The target is an ASCH domain-containing protein: MTDHQSLPRAEFGFPGPLRDRLVAAVLSGAKTTTTSLAVGYRVAGEPLPQVGGRSVLVDSAERPLAVLETVEVRVLPLGHVELAHAVDEGEGHATLAAWRADHEAFWHSPELRASLGDPEFTVDDGTEVVTERFRVERRL

Our starting binder is a nanobody, numbered sequentially along its chain: EVQLVESGGGVVQPGGSLRLSCVASRIDVSIIDMAWYRQTPGNQRDWLATILFNGALYYADSVKGRFTVSRDNAKNTVYLQMNSLRPEDTALYYCRDLFRKYWGQGTLVTVSS

This is the structural model for those sequences.
């Protein structure tokens, strides 16, 4: 068994109710995909996720809950995110419009803009996103 | 400092064609993800097309089938070939390095009879 303490953390949203819902969705199997901003990786100086990469799902108290394995990664324009991917994010969206509205609210939040160092950050259909599909490799 | 310069705009009749150029300096176009946008007065810039450094191509529905993006690494240039032009294609056209938050100055395309 690989010791999970050396793996990077998979943190969905900011700590609080959103993260708690997303964590529950991962553990129930409802959430198998995620979408992040490509610029976020560049600002953080982090490599893009890779197929076969492993990470530790953490809750809002940063407690490790599961090891996730990335099984698919794409870089593409936001306007080309497909409905099937959005549904598999496990947030209950039935349309791309609903998915897009929630993600724009998150991406345009003061907290997200601060993390990017850009208080005027906005997205459009050409914004590069990183989509991942993952599975729960094991529970901790 | 990276610079992107658009050119090739002009006046063209409906149904005509035009090729726009985006010449890069101080960065190699083969290593960047590039997009074309356009803007009409009073509106936000609209995304039209993307070419990734690995050659993958994406088009907005409004231009798919009429516009084509290509890259010429020897000339350090990305092109937008615009066919079957319509009056609603009249706009200021921009290229953008998607890694950096830099916009070019734009090139004007006017489609009118």
């Amino acid at each position: 068994m690989t010791d999970h303490q050396s793996l990077p953390r998979a943190e969905f949203g900011f700590p609080g109710p959103l993260r708690d819902r997303l964590v529950a969705a991962v553990l129930s199997g409802a959430k198998t995909t995620t979408t992040s901003l490509a610029v976020g990786y560049r600002v953080a100086g982090e490599p893009l996720p890779q197929v076969g990469g492993r990470s530790v799902l953490v809750d809002s108290a940063e407690r490790p809950l599961a090891v996730l394995e990335t099984v698919e990664v794409r870089v593409l324009p936001l306007g080309h995110v497909e409905l099937a991917h959005a549904v598999d994010e496990g947030e209950g969206h039935a349309t791309l419009a609903a998915w897009r509205a929630d993600h724009e609210a998150f991406w345009h939040s003061p907290e997200l803009r601060a993390s990017l160092g850009d208080p005027e950050f906005t997205v459009d259909d050409g914004t590069e996103v990183v989509t991942e599909r993952f599975r729960v490799e094991r529970r901790l | 400092e990276v610079q992107l310069v658009e050119s090739g705009g002009g006046v063209v009749q409906p149904g005509g064609s035009l090729r726009l150029s985006c010449v890069a300096s101080r960065i190699d176009v083969s290593i960047i993800d590039m997009a074309w946008y356009r803007q009409t007065p009073g509106n936000q810039r609209d995304w039209l097309a993307t070419i990734l450094f690995n050659g993958a191509l994406y088009y907005a529905d409004s231009v798919k089938g009429r516009f084509t993006v290509s890259r010429d690494n020897a000339k350090n240039t990305v092109y937008l070939q615009m066919n079957s032009l319509r009056p609603e294609d009249t706009a200021l056209y921009y290229c953008r390095d998607l890694f950096r938050k830099y916009w070019g100055q734009g090139t004007l395309v006017t489609v009118s009879s």

Every structure and every effect on binding here is computed, not measured.

## Variant 1

We begin with D33S+T50I+Y58W. In CDR1, D33 rests against the target's like-charged E128. In CDR2, T50 grazes the target's P77, and Y58 lies against L76, P77 and H80. The prediction: a far worse binder. No reliable pose emerges, so we cannot single out a mutation, and the start remains our incumbent.

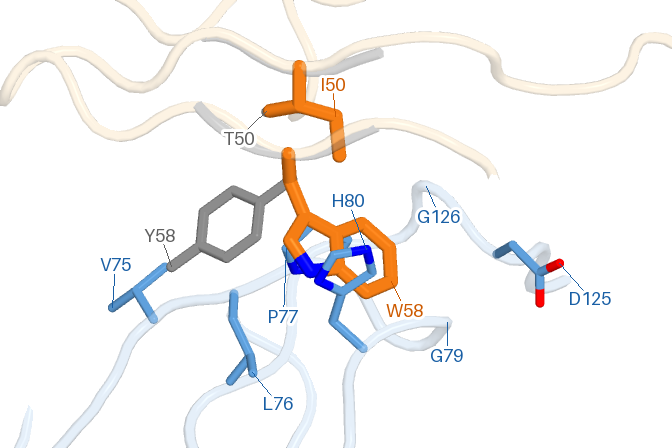
Y58W and T50I overlaid on the earlier pose near target L76, P77 and H80, with old side chains gray, new ones orange and target residues blue. Each close-up shows one of several predicted models, with close polar atoms joined by dashes; the text counts only contacts that most of the models share.

## Variant 2

Now take T50M alone, replacing the threonine that brushes the target's P77. It is predicted to make the nanobody bind far worse, again without a convincing pose. Methionine may be too long for this spot.

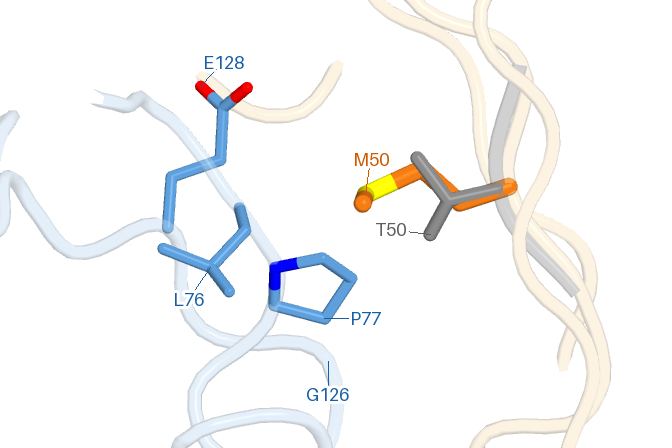
T50M overlaid on the earlier pose, near target P77 and G126.

## Variant 3

Next is L52Y+Y59S+F99L. In CDR2, L52 skims the target's V75 and E128, and Y59 makes a backbone hydrogen bond to H80. In CDR3, F99 leans on the target's R42. Adding these mutations should make binding weaker, according to the prediction. Y52 reaches target L76, P77 and E128, and S59 and L99 keep the old contacts, but binder D33 stops packing against E128. The bulkier tyrosine may disturb that corner, though nothing isolates it.

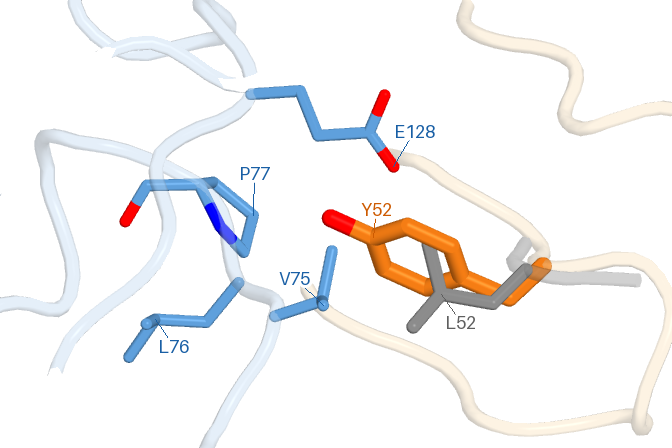
L52Y beside target V75, L76, P77 and E128.

## Variant 4

In D33T+T50V+L98Q, D33 and CDR3's L98 both start against the target's E128, with T50 at the edge of P77. According to the model, binding decreases sharply. Yet T33 hydrogen-bonds to E128, Q98 bonds to the target's G126 backbone, and binder L52 settles against V75 and E128. V50 still grazes P77, while binder Y59 loses its bond to H80. These contacts hardly explain so large a drop.

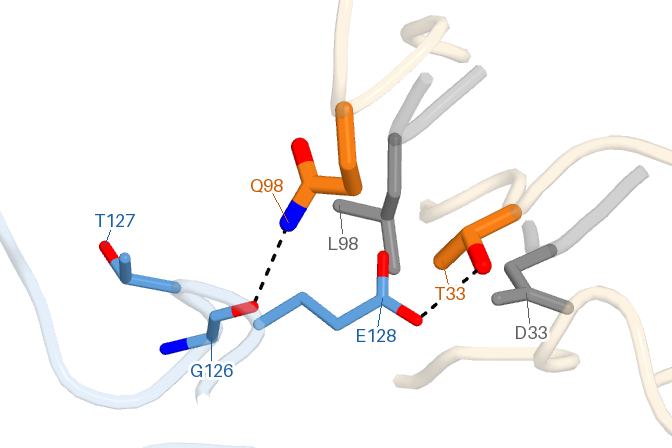
D33T and L98Q with target G126, T127 and E128.

## Variant 5

A56D+R96G+R100N changes one CDR2 and two CDR3 residues, none in steady contact with the target. With these mutations, predicted binding improves, and we have a new incumbent. N100 just reaches the target's R42. Elsewhere, binder Y58 gains a hydrogen bond to target R74, F99 gains a backbone bond to R42, and K101 comes near R42. Shedding positive charge may ease the approach to those arginines, but the credit belongs to the set.

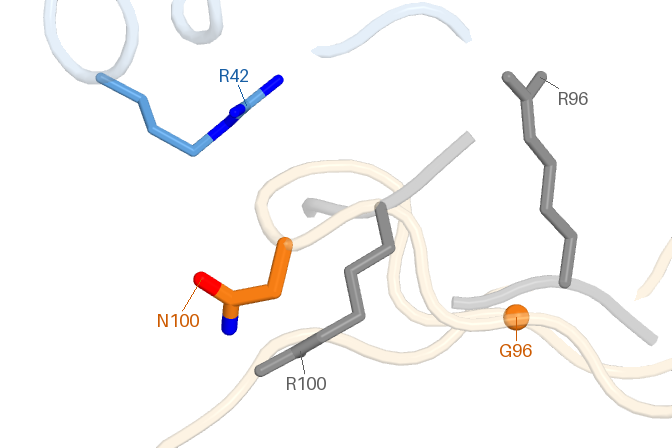
R100N and R96G, with target R42.

## Variant 6

D33N turns the acid that sits against the target's E128 into an amide. The model's verdict: a far worse binder, with no dependable pose. Removing a like-charge pairing sounds helpful, and the contacts do not explain the result.

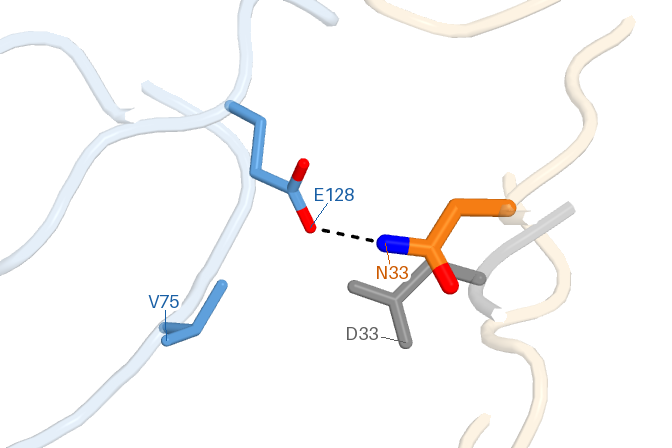
D33N near target V75 and E128.

## Variant 7

D28T+I31D+I32V alters CDR1 residues that have no lasting target contact. The nanobody is predicted to bind about the same, so the incumbent stays. The replacements also stay clear of the target, which probably explains the tolerance.

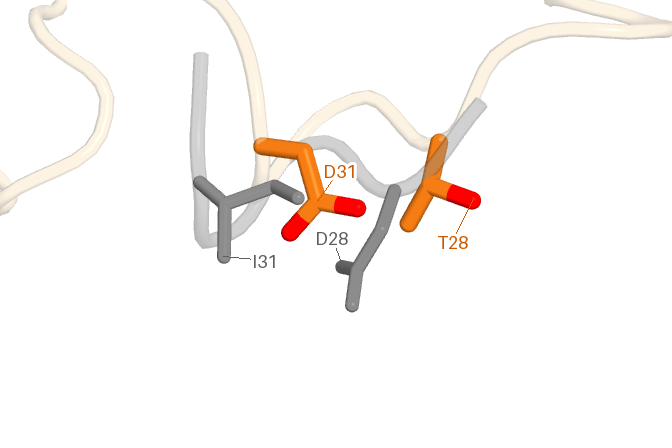
D28T and I31D, with no target residue close enough to draw.

## Variant 8

Consider T50L+Y59S+F99Y. T50 now rests on the target's P77, Y59 bonds to H80, and F99 lies against A38 and R42 while its backbone bonds to R42. We expect much weaker binding from this set, which the model cannot place reliably. Leucine may crowd position 50, as we suspected of methionine, though the other mutations could contribute.

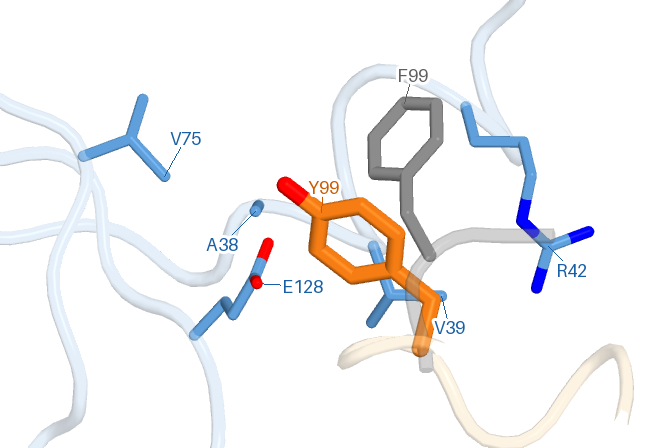
F99Y overlaid on the earlier pose, near target A38, V39 and R42.

## Variant 9

L57T changes a CDR2 leucine that has no steady partner on the target. In the model, binding is essentially unaffected, and we keep the incumbent. Threonine finds no partner either, so this side chain seems to matter little.

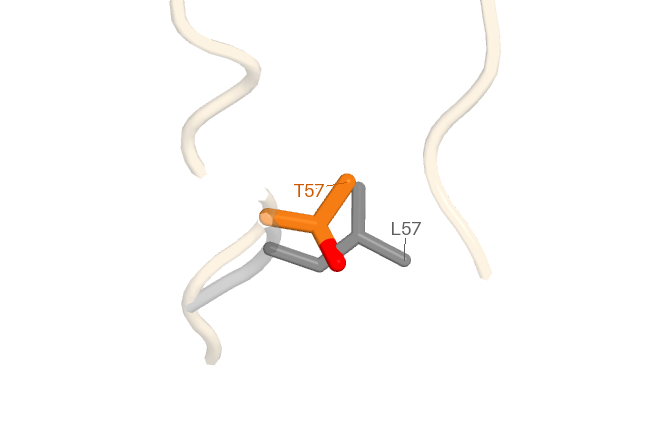
L57T, with no target residue within drawing range.

## Variant 10

K101G removes the CDR3 lysine lying near the target's R42. When it enters the incumbent, predicted binding improves, and we carry it forward. Glycine makes no steady contact, so the likely benefit is relief of repulsion between positive charges, perhaps helped by a more flexible loop.

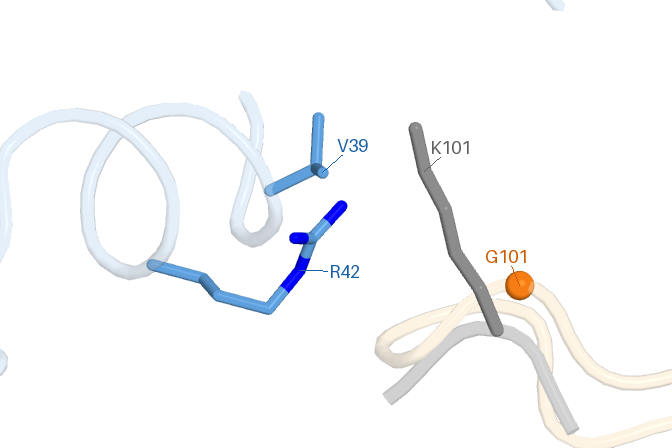
K101G near target V39 and R42.

## Variant 11

F53V shrinks a CDR2 residue with no regular target contact. The prediction: little change in binding, so the incumbent holds. Valine also stays off the target, and although binder F99 loses its packing against target V39, that appears to cost little.

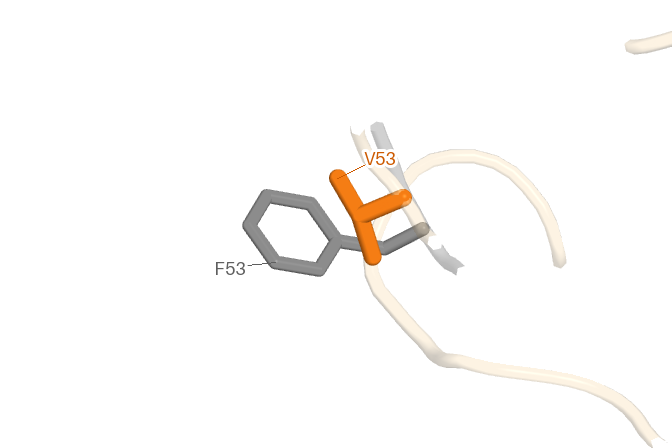
F53V, with no target residue near enough to show.

## Variant 12

G96R restores the original arginine where glycine makes no steady target contact. This is predicted to make the nanobody bind far worse, and no trustworthy pose remains. So G96 matters in this incumbent, perhaps because arginine's bulk or charge disturbs how CDR3 sits.

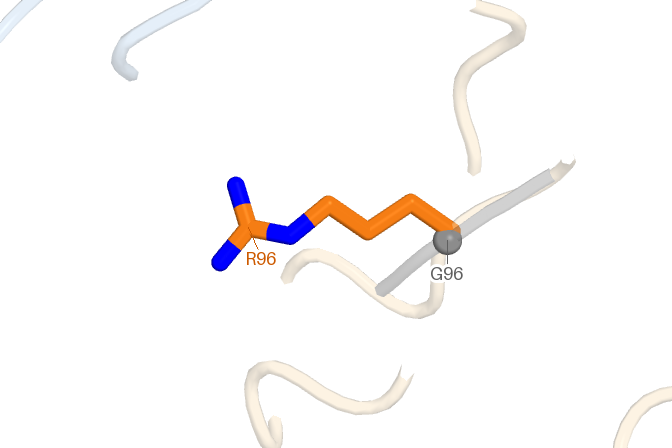
G96R overlaid on the earlier pose, with no target residue close enough to draw.

## Variant 13

I32V+D33N+F53V combines mutations we have met. I32 and F53 lie off the interface, while D33 presses against the target's E128. Adding the set should make binding tighter, the model says, and it becomes the incumbent. N33 keeps the packing and hydrogen-bonds to E128, while neither valine makes steady contact.

Trading repulsion for a hydrogen bond makes chemical sense, but remember that D33N alone scored badly in the model before K101G arrived. Its value seems to depend on that mutation, the valines or both.

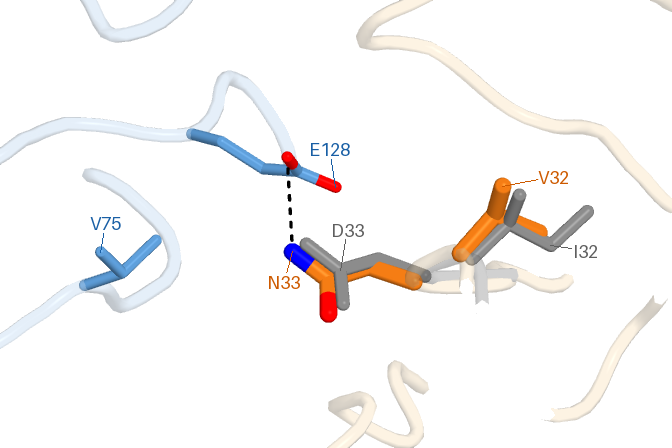
D33N and I32V, with target V75 and E128.

## Variant 14

L52M replaces the leucine that lightly touches the target's V75. Modelled binding is about unchanged, and the incumbent stands. Methionine packs more fully against V75, but binder T50 loses its packing on target P77, so the effects may cancel.

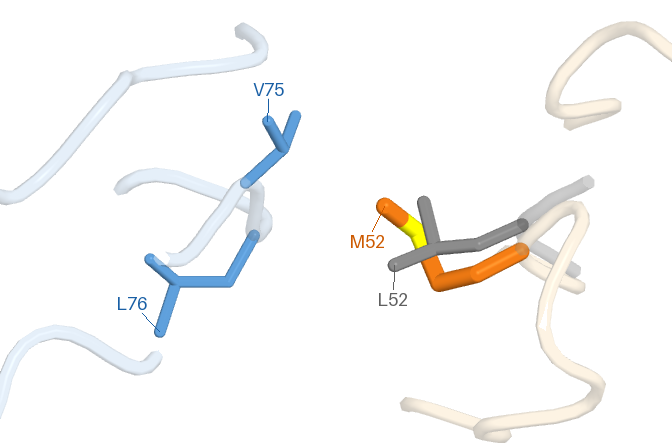
L52M beside target V75 and L76.

## Variant 15

F99P replaces the residue that covers the target's A38, V39 and R42 and bonds to R42 through its backbone. With proline in the incumbent, predicted binding is greatly weakened. The backbone bond survives, but the packing shifts to target E128, and the binder's framework R45 loses its salt bridge to target D124. Proline probably cannot cover the helix as the aromatic ring does, and it may reshape the loop.

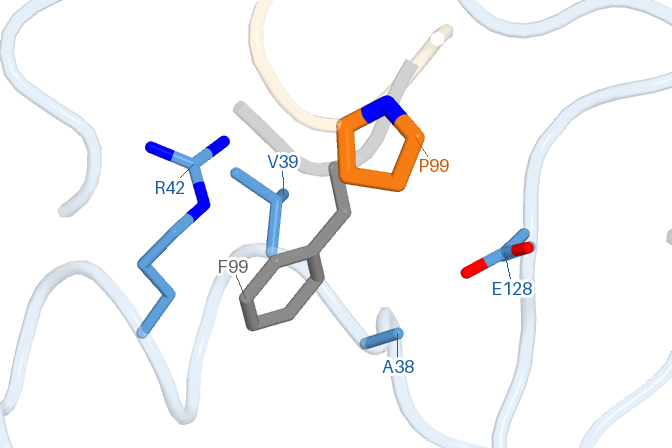
F99P with target A38, V39, R42 and E128.

## Variant 16

In T50S+Y58K+F99V, T50 starts on the target's P77, and F99 on the helix around R42. Y58 lies across target L76, P77 and H80 and bonds to R74. The forecast: a far worse binder, lacking any credible pose. Losing both rings probably strips away packing surface, and lysine could repel R74, but we cannot separate these effects.

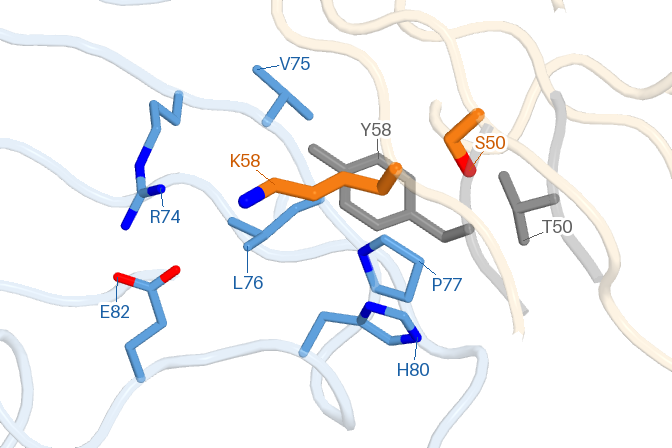
Y58K and T50S overlaid on the earlier pose, near target R74, L76, P77 and H80.

## Variant 17

Here is N33S+L98R+N100S. N33 packs against and bonds to the target's E128, L98 brushes V39 and G126 through E128, and N100 grazes R42. The set is predicted to make the nanobody bind far worse. S33 keeps the hydrogen bond without the packing, and S100 still grazes R42. R98 forms a salt bridge with target D124, while binder R45 loses its own and T50 slips from P77. The new arginine may simply displace an existing partner.

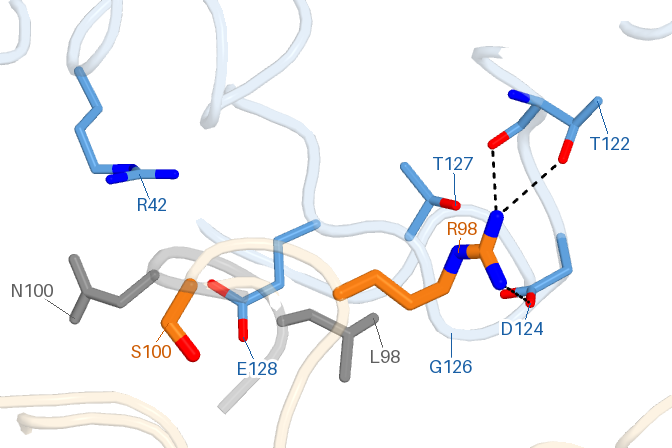
L98R and N100S with target R42, D124, G126 and E128.

## What this target wants

Our best design is variant 13, carrying I32V+D33N+F53V+A56D+R96G+R100N+K101G, with a confidently modelled interface and far better predicted binding than the start: EVQLVESGGGVVQPGGSLRLSCVASRIDVSIVNMAWYRQTPGNQRDWLATILVNGDLYYADSVKGRFTVSRDNAKNTVYLQMNSLRPEDTALYYCGDLFNGYWGQGTLVTVSS

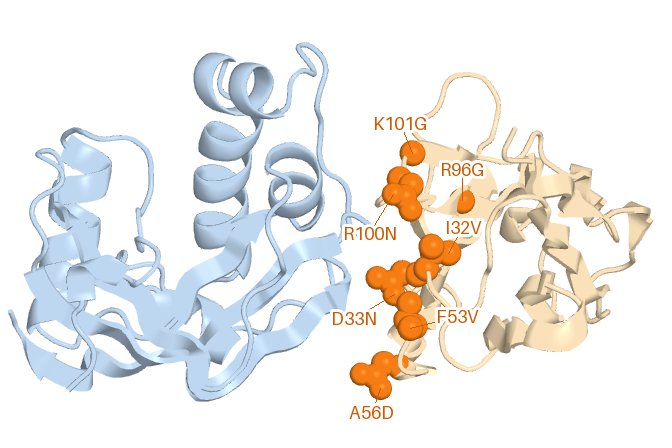
The final complex, with the target pale blue, the binder pale orange and side chains that differ from the start as orange spheres.

The predictions favor an interface carried by aromatic side chains. Binder F99 covers the target's helical A38, V39 and R42, while Y58 lies over L76, P77 and H80 and bonds to R74. In the framework, which we never varied, W47 packs against target P77, H80, D125 and G126, and Y37 and R45 engage D124. Binder Y59 reaches target H80 through its backbone.

They also favor a small threonine at binder position 50, against the target's P77. Every variant that changes it is predicted to be far worse, though only methionine is tested alone. Opposite the target's E128, they favor asparagine at position 33, provided the other retained mutations come with it.

In CDR3, the predictions favor glycine at 96 and 101 over the original basic residues. Avoid positive charge near the target's R42, avoid giving up the ring at 99, and be wary of a new salt bridge that competes with an existing one.